Student: Which surface does the binder cover? The target is an N-acetyltransferase domain-containing protein from a marine sediment metagenome.

Target sequence: MRPTKTIYRFLEDKDRDQITKLWNATDIPKFPTSYPEIVAERDGEIIGFLAIHHNQECVLVEPMLCQGRATYWGLWHALEAIFKSIGVTNYSFRLEPHRVAHERLANSRVKKGELRSLGYYKGYMWYERAVA

Starting minibinder: SREELKERLAKKLMERLGESEDQAWDWADMVMENPGEGKSYLKDILIDEGAIKKDILDILEEI

Co-folded model of the target and the binder:
């Protein structure tokens, strides 16, 4: 019997306790100013989330946390479907220095033209994604 | 069949990459639903791990 599918949906108030628990399990000391907007849920359990920060300069996707590589891709895919539907054509994200595997994947995507590297800035490697 | 292909892919992801059953089936579903981007992303993961998984690549060629 195959497992239940992961659902990608907007945040609901009931999710907040689980999101806090997931965040507190990281080594990041402060919850960011942007609260999660999209969650990945499986059998009532939140297994990932992402937040979108809008400022005068850009649409920034941060923070993002998830419990697996399929959920990682699923969150980005769900995000881009939403952006396409509301007319957002471009967004940015950044990677902390210790995320070597994520950086290698992002750089592979830069080589394929899927991302543009914006370089190192304020302690992060920054990337830009055009939503087709 | 498409379900048979998904099951084959999920099983290999569990065996070769150590993916949990939930993650492996989610991944197989997403590759089948979005073959272009899904295959590309999975191939990037395989390259990053420094090993060629021919059995996985053969399944991807059927999709």
């Amino acid at each position: 019997m195959r497992p239940t599918k992961t659902i990608y949906r907007f945040l609901e108030d009931k999710d907040r306790d689980q999101i806090t628990k997931l965040w507190n399990a990281t080594d990041i000391p402060k919850f960011p100013t942007s609260y999660p907007e999209i969650v990945a849920e499986r059998d009532g359990e939140i297994i990932g989330f992402l937040a979108i920060h809008h400022n005068q300069e850009c649409v920034l996707v941060e923070p993002m946390l998830c419990q697996g590589r399929a959920t990682y891709w699923g969150l980005w895919h769900a995000l881009e479907a939403i952006f396409k539907s509301i007319g957002v054509t471009n967004y940015s994200f950044r990677l902390e220095p210790h995320r070597v595997a994520h950086e290698r994947l992002a750089n592979s995507r830069v080589k394929k033209g899927e991302l543009r590297s914006l370089g190192y800035y304020k302690g992060y490697m920054w990337y830009e994604r055009a939503v087709a | 069949s498409r379900e048979e292909l998904k099951e084959r892919l999920a099983k290999k992801l569990m065996e070769r990459l150590g993916e949990s059953e939930d993650q492996a089936w989610d991944w197989a579903d997403m590759v089948m639903e979005n073959p272009g981007e899904g295959k590309s992303y999975l191939k990037d993961i395989l390259i990053d791990e420094g090993a060629i998984k021919k059995d996985i690549l053969d399944i991807l060629e059927e999709i």

Tutor: It covers the target's N-terminal loop from R2 to T6, the strand residue R42, a helical stretch including R69, A70, T71, W73 and H77, and a patch around K112. The binder meets this largely basic surface mainly with its second and third helices. All structures and outcomes here come from computation, not from measured affinities.

Student: Binder E49 forms a salt bridge with target R69. In the model, does E49S tighten or loosen the complex?

Tutor: It tightens it, and this mutant becomes the reference, our best design so far. Serine makes no lasting contact, but binder E37 and S40 gain hydrogen bonds to target H77 and E114, while binder D44 comes near the like-charged E114. Perhaps losing the bridge lets the third helix settle differently.

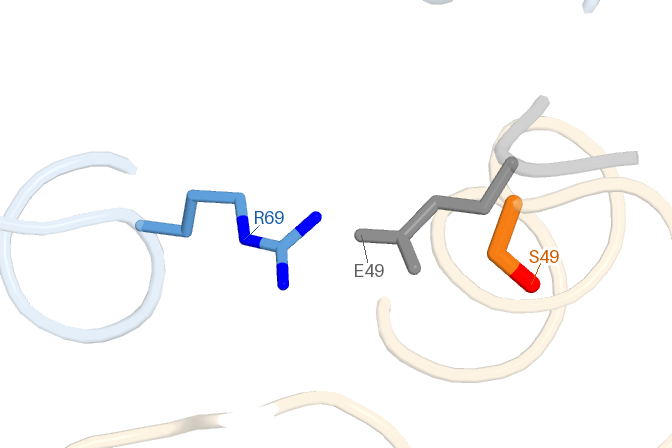
E49S is shown near target R69, with the old side chain gray, the new one orange and target residues blue. Throughout, dashed lines are the polar contacts of just the one model drawn; the discussion ignores those that don't recur across predictions.

Student: Binder Y41 rests against target W73. Is Y41R predicted to bind worse than the reference?

Tutor: No, about equally, so the reference stands. Arginine keeps the W73 contact and forms a salt bridge with target E114, but lies near target R109 and K112. Attraction and repulsion may cancel.

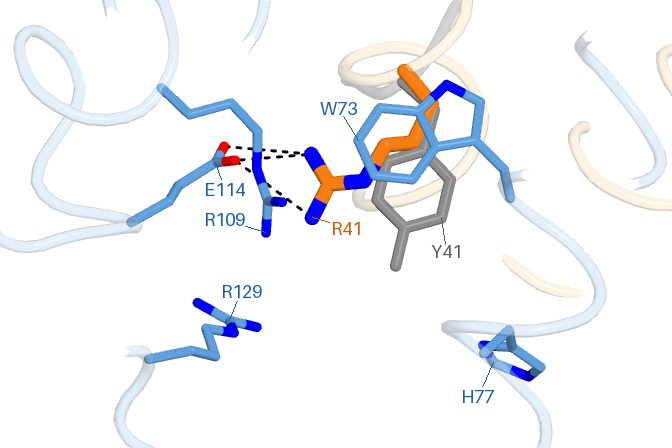
Y41R is shown with target W73, H77, R109, E114 and R129.

Student: Binder E3 pairs with target R2, W27 lies against target R69, A70 and W73, and Y41 touches W73. Do E3K, W27Y and Y41E together make a weaker binder?

Tutor: Yes, far weaker by prediction, with no reliable placement on the target. Reversing a charge beside R2 or shrinking the ring at 27 could hurt, but the three replacements cannot be separated.

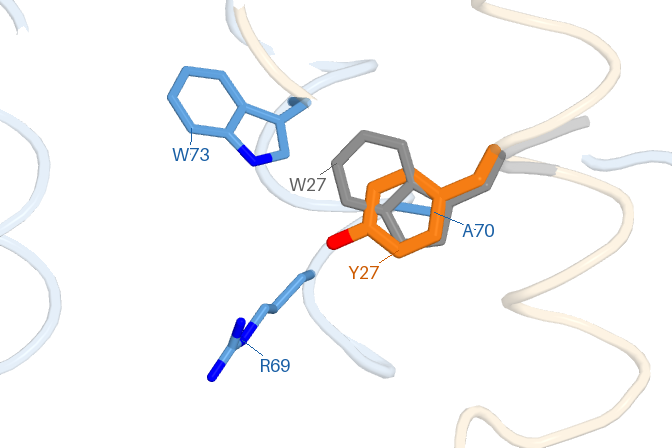
W27Y is shown with target R69, A70 and W73.

Student: E19, in a binder loop, also forms a salt bridge with target R69. Can E19S be regarded as beneficial?

Tutor: No, it is predicted to be highly detrimental, and the binding arrangement becomes uncertain. With E49 already gone, E19 may supply an essential countercharge for R69.

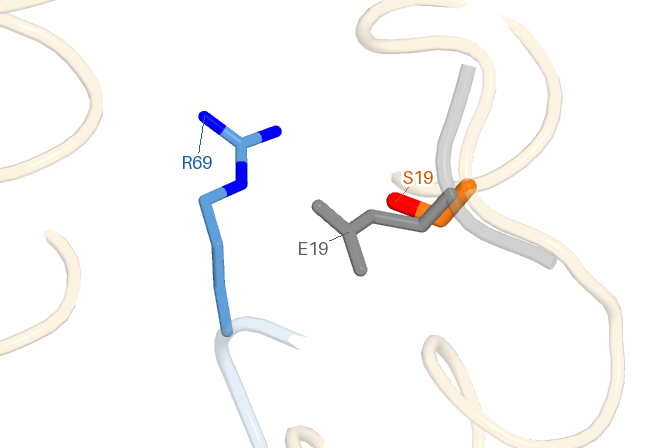
E19S is overlaid on the earlier design's pose beside target R69.

Student: Binder Q23 nestles against target G68 and A70, hydrogen-bonding to the backbone of R69, A70 and T71 and to the T71 side chain. Would Q23E be a gain or a loss?

Tutor: A predicted loss. Glutamate gains a salt bridge with target R42 and still bonds to T71, but of the backbone bonds only the one to A70 survives. The neutral amide, which both donates and accepts hydrogen bonds, probably fits this site better.

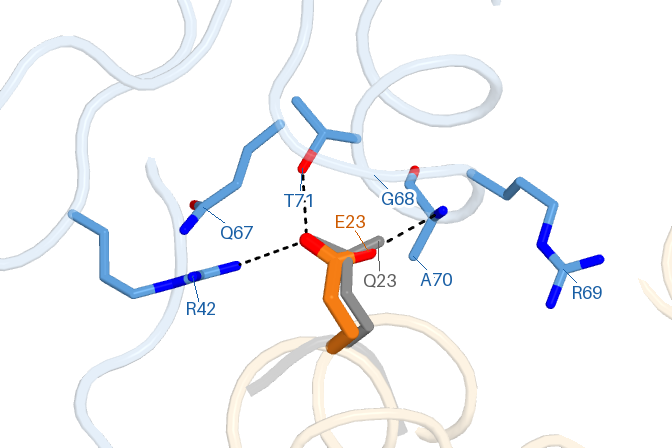
Q23E is shown with target R42 and Q67 through T71.

Student: Q23N keeps an amide at that backbone-binding position. How would you describe its impact?

Tutor: Strongly negative, the model suggests. Asparagine bonds only to target R42, and binder D26 loses its bond to the target's T6 backbone. A side chain one carbon shorter apparently cannot reach glutamine's partners.

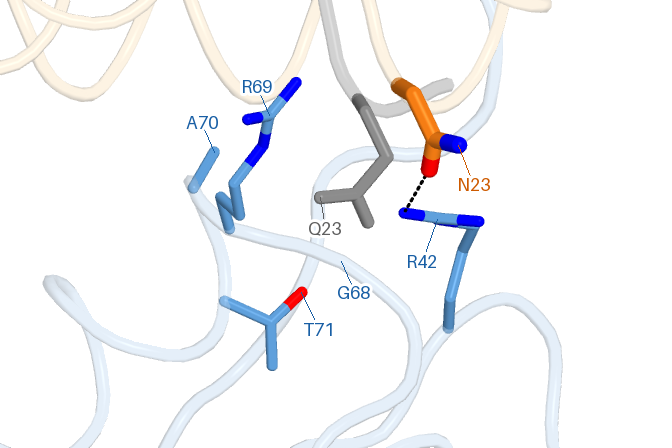
Q23N is shown with target R42 and G68 through T71.

Student: Binder D26 hydrogen-bonds to both the side chain and backbone of target T6. Does D26Y tighten or loosen the modelled complex?

Tutor: It loosens it greatly, leaving no dependable pose. A bulky ring probably cannot fit where the small carboxylate makes its bonds.

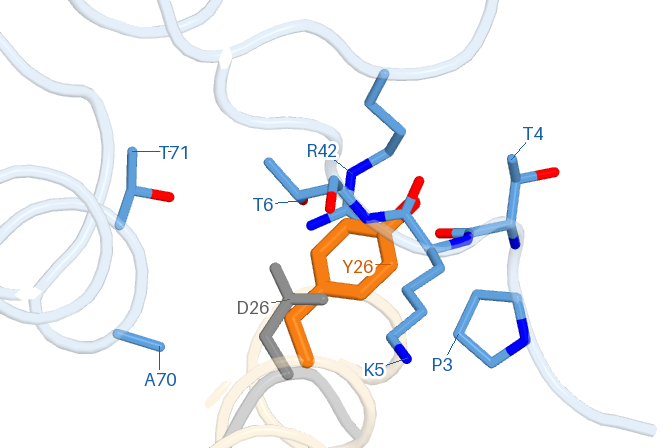
D26Y is overlaid on the earlier pose with target P3 through T6, R42, A70 and T71.

Student: Back to binder Y41, against target W73. Is Y41V worse than the reference?

Tutor: No, the prediction is about equivalent, and we keep tyrosine. Valine still touches W73, so that contact seems not to require an aromatic ring.

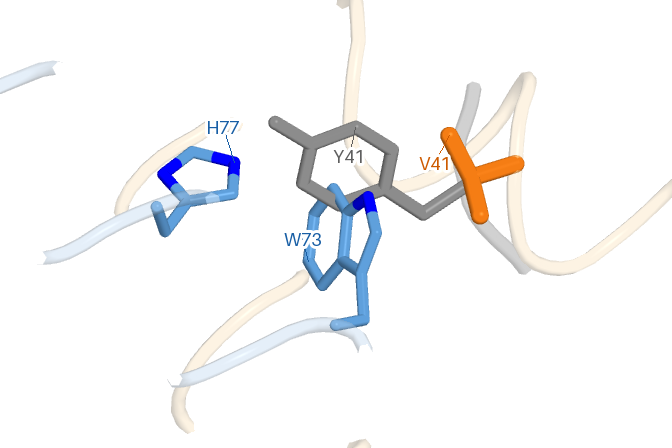
Y41V is shown with target W73 and H77.

Student: Binder E37 hydrogen-bonds to target H77 but sits near the like-charged target E80. Does E37I weaken binding?

Tutor: No, predicted binding is essentially unchanged, as is the reference. Isoleucine only grazes H77. Relief from repulsion may offset the lost bond.

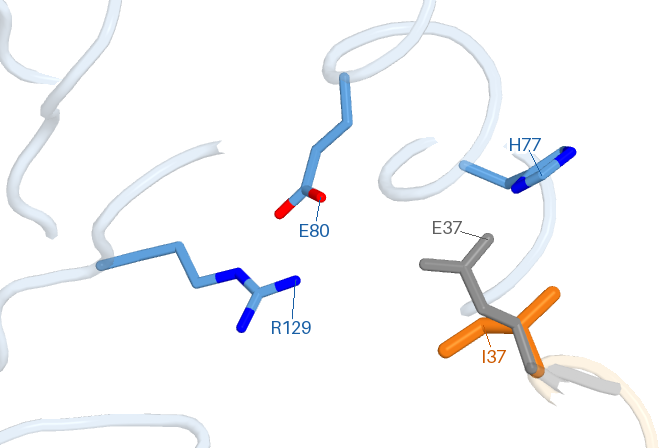
E37I is shown with target H77, E80 and R129.

Student: Binder Y41 touches target W73, I45 touches target R69 and L105, and L57 has no regular partner. Are Y41R, I45V and L57E beneficial together?

Tutor: Yes, they are predicted to be, and all three enter the reference. R41 again touches W73 and pairs with target E114, V45 keeps only R69, and E57 makes no lasting contact. Y41R alone was neutral, so the other replacements or the combination presumably matter, though the contacts do not show how.

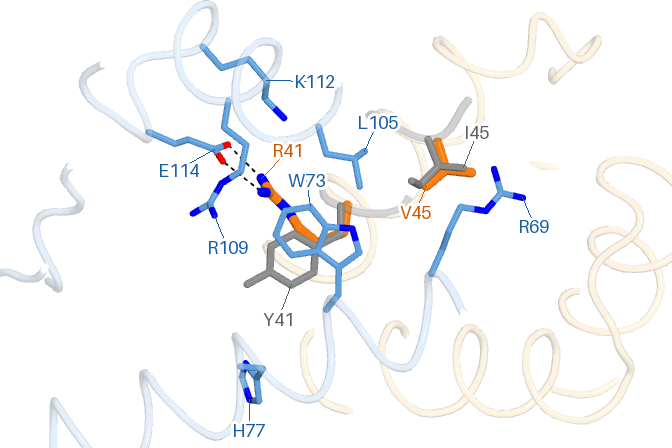
Y41R and I45V are shown with target R69, W73, H77, L105, R109, K112 and E114.

Student: Binder Q23 holds the target's R69 to T71 backbone, D26 bonds to target T6 and now R42, and W27 covers target R69, A70 and W73. Would Q23D, D26E and W27F be a gain or a loss?

Tutor: A large predicted loss, without a trustworthy pose. Each replacement looks conservative, but together they alter reach and shape at the centre of the interface, which may demand a precise fit. No single one can be blamed.

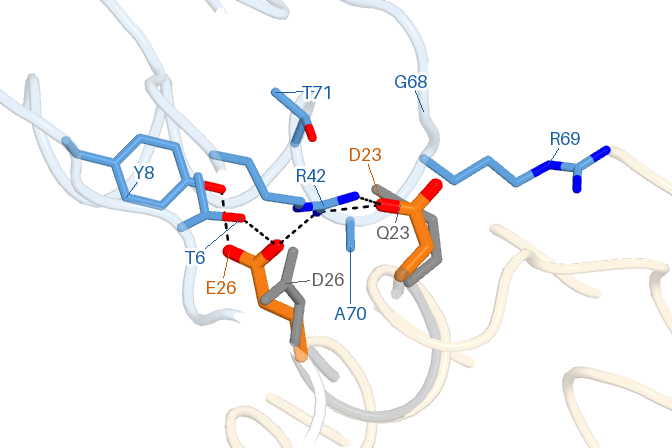
Q23D and D26E are shown with target T6, Y8, R42 and G68 through T71.

Student: Binder Q23 has the same backbone bonds in this reference. What impact does Q23E have here?

Tutor: A strongly negative one, by prediction. Glutamate bonds to the backbone of target R69 and A70 but loses T71, and binder E19 loses its bridge to R69. The charge may disturb the surrounding network.

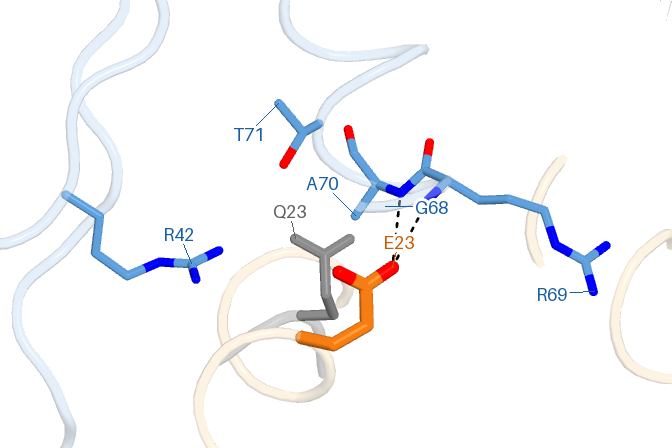
Q23E is shown on the newer reference with target R42 and G68 through T71.

Student: Binder M30 lies against target A70 and W73. In the model, does M30S tighten or loosen the complex?

Tutor: It loosens it. Serine holds neither partner, and probably leaves this hydrophobic patch poorly covered.

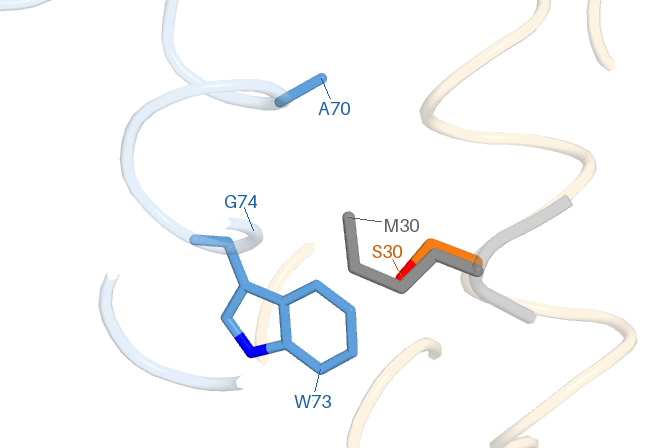
M30S is shown with target A70, W73 and G74.

Student: Binder D26 engages target T6 and R42, D29 pairs with target R2 and touches K5, and V45 touches target R69. Is the mutant with D26G, D29I and V45A worse than the reference?

Tutor: Yes, far worse in the prediction, which finds no convincing placement. Two acids facing basic residues disappear, and glycine can destabilize a helix. Either could contribute, as could the smaller residue at 45.

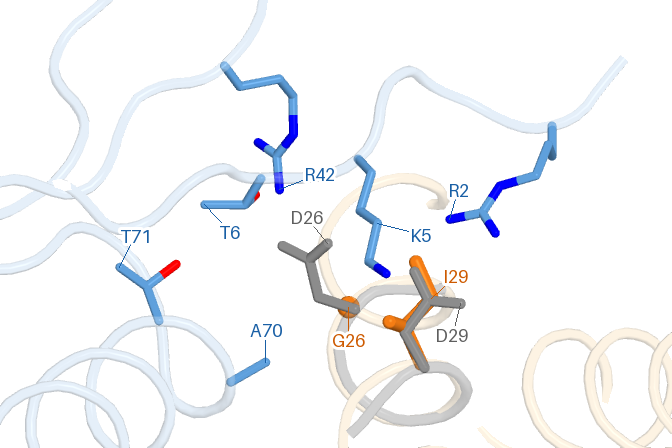
D26G and D29I are overlaid on the earlier pose with target R2, K5, T6, R42, A70 and T71.

Student: Binder W25 lies on target R2 and P3, D26 engages target T6 and R42, and R41 meets target W73 and E114. Do W25K, D26L and R41W make a weaker binder?

Tutor: Yes, predicted binding is much weaker and the pose is unresolved. Lysine would bring positive charge toward R2, and leucine cannot make aspartate's bonds. The loss fits the earlier D26Y result, but does not isolate that position.

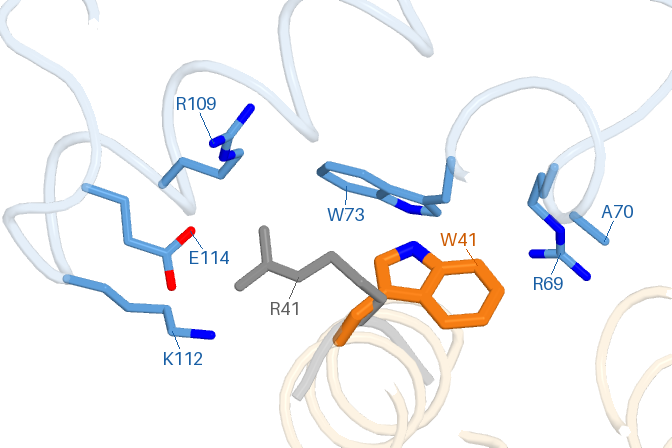
R41W is overlaid on the earlier pose with target R69, A70, W73, R109, K112 and E114.

Student: Returning to binder M30, against target A70 and W73, can M30F be regarded as beneficial?

Tutor: Yes, the model favors it, and it joins the reference. Phenylalanine contacts target W73 and H77, and binder E37 also settles against H77. Better packing among the rings probably outweighs the lost bonds from binder S40 to target K112 and binder D48 to target R104.

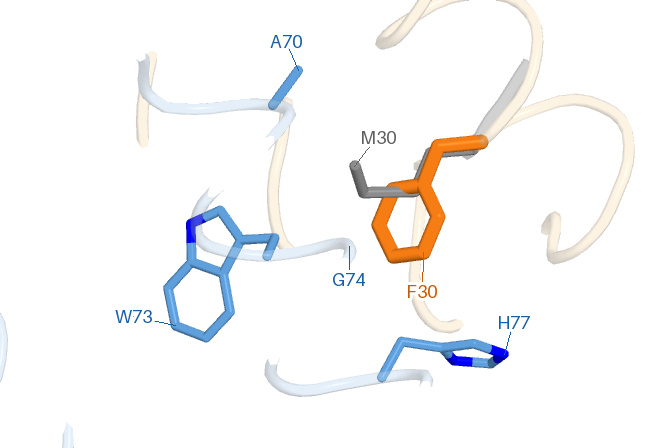
M30F is shown with target A70, W73, G74 and H77.

Student: The binder's own R2, I47 and E62 have no consistent contact with the target. Would R2E, I47E and E62K be a gain or a loss?

Tutor: A predicted gain, so all three are kept. The new residues make no lasting contacts either, so the interface offers no direct explanation. A more negative binder might suit this basic surface, but that is conjecture.

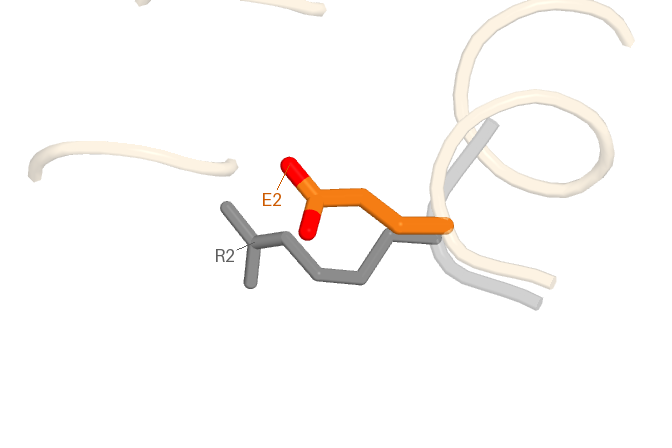
Binder R2E is shown, with no target residue close enough to draw.

Student: Which design comes out best overall?

Tutor: That last mutant, which carries R2E, M30F, Y41R, I45V, I47E, E49S, L57E and E62K. It has a confidently modelled interface and is predicted to bind far better than the start.

Final sequence: SEEELKERLAKKLMERLGESEDQAWDWADFVMENPGEGKSRLKDVLEDSGAIKKDIEDILEKI

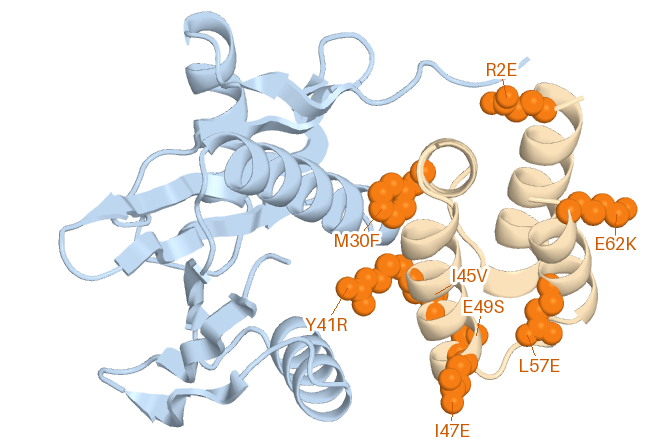
The final complex shows the target in pale blue and the binder in pale orange, with changed side chains as orange spheres.

Student: So what does this target want from a binder?

Tutor: The predictions favor a precise polar core: an acid at binder position 19 for target R69, glutamine at 23 for the target's R69 to T71 backbone, and aspartate at 26 for target T6 and R42. Beside it they favor a large hydrophobic residue at 30, with phenylalanine the best tried, against target W73 and H77. Binder W25, W27 and D29 also sit in the interface, though their replacements fared badly only in combinations.

Binder positions 37 and 41 appear more tolerant, and serine does better at 49 than glutamate despite losing a salt bridge. The predictions argue against removing the acid at 19, shortening or charging 23, putting a bulky ring at 26, or leaving a small polar residue at 30.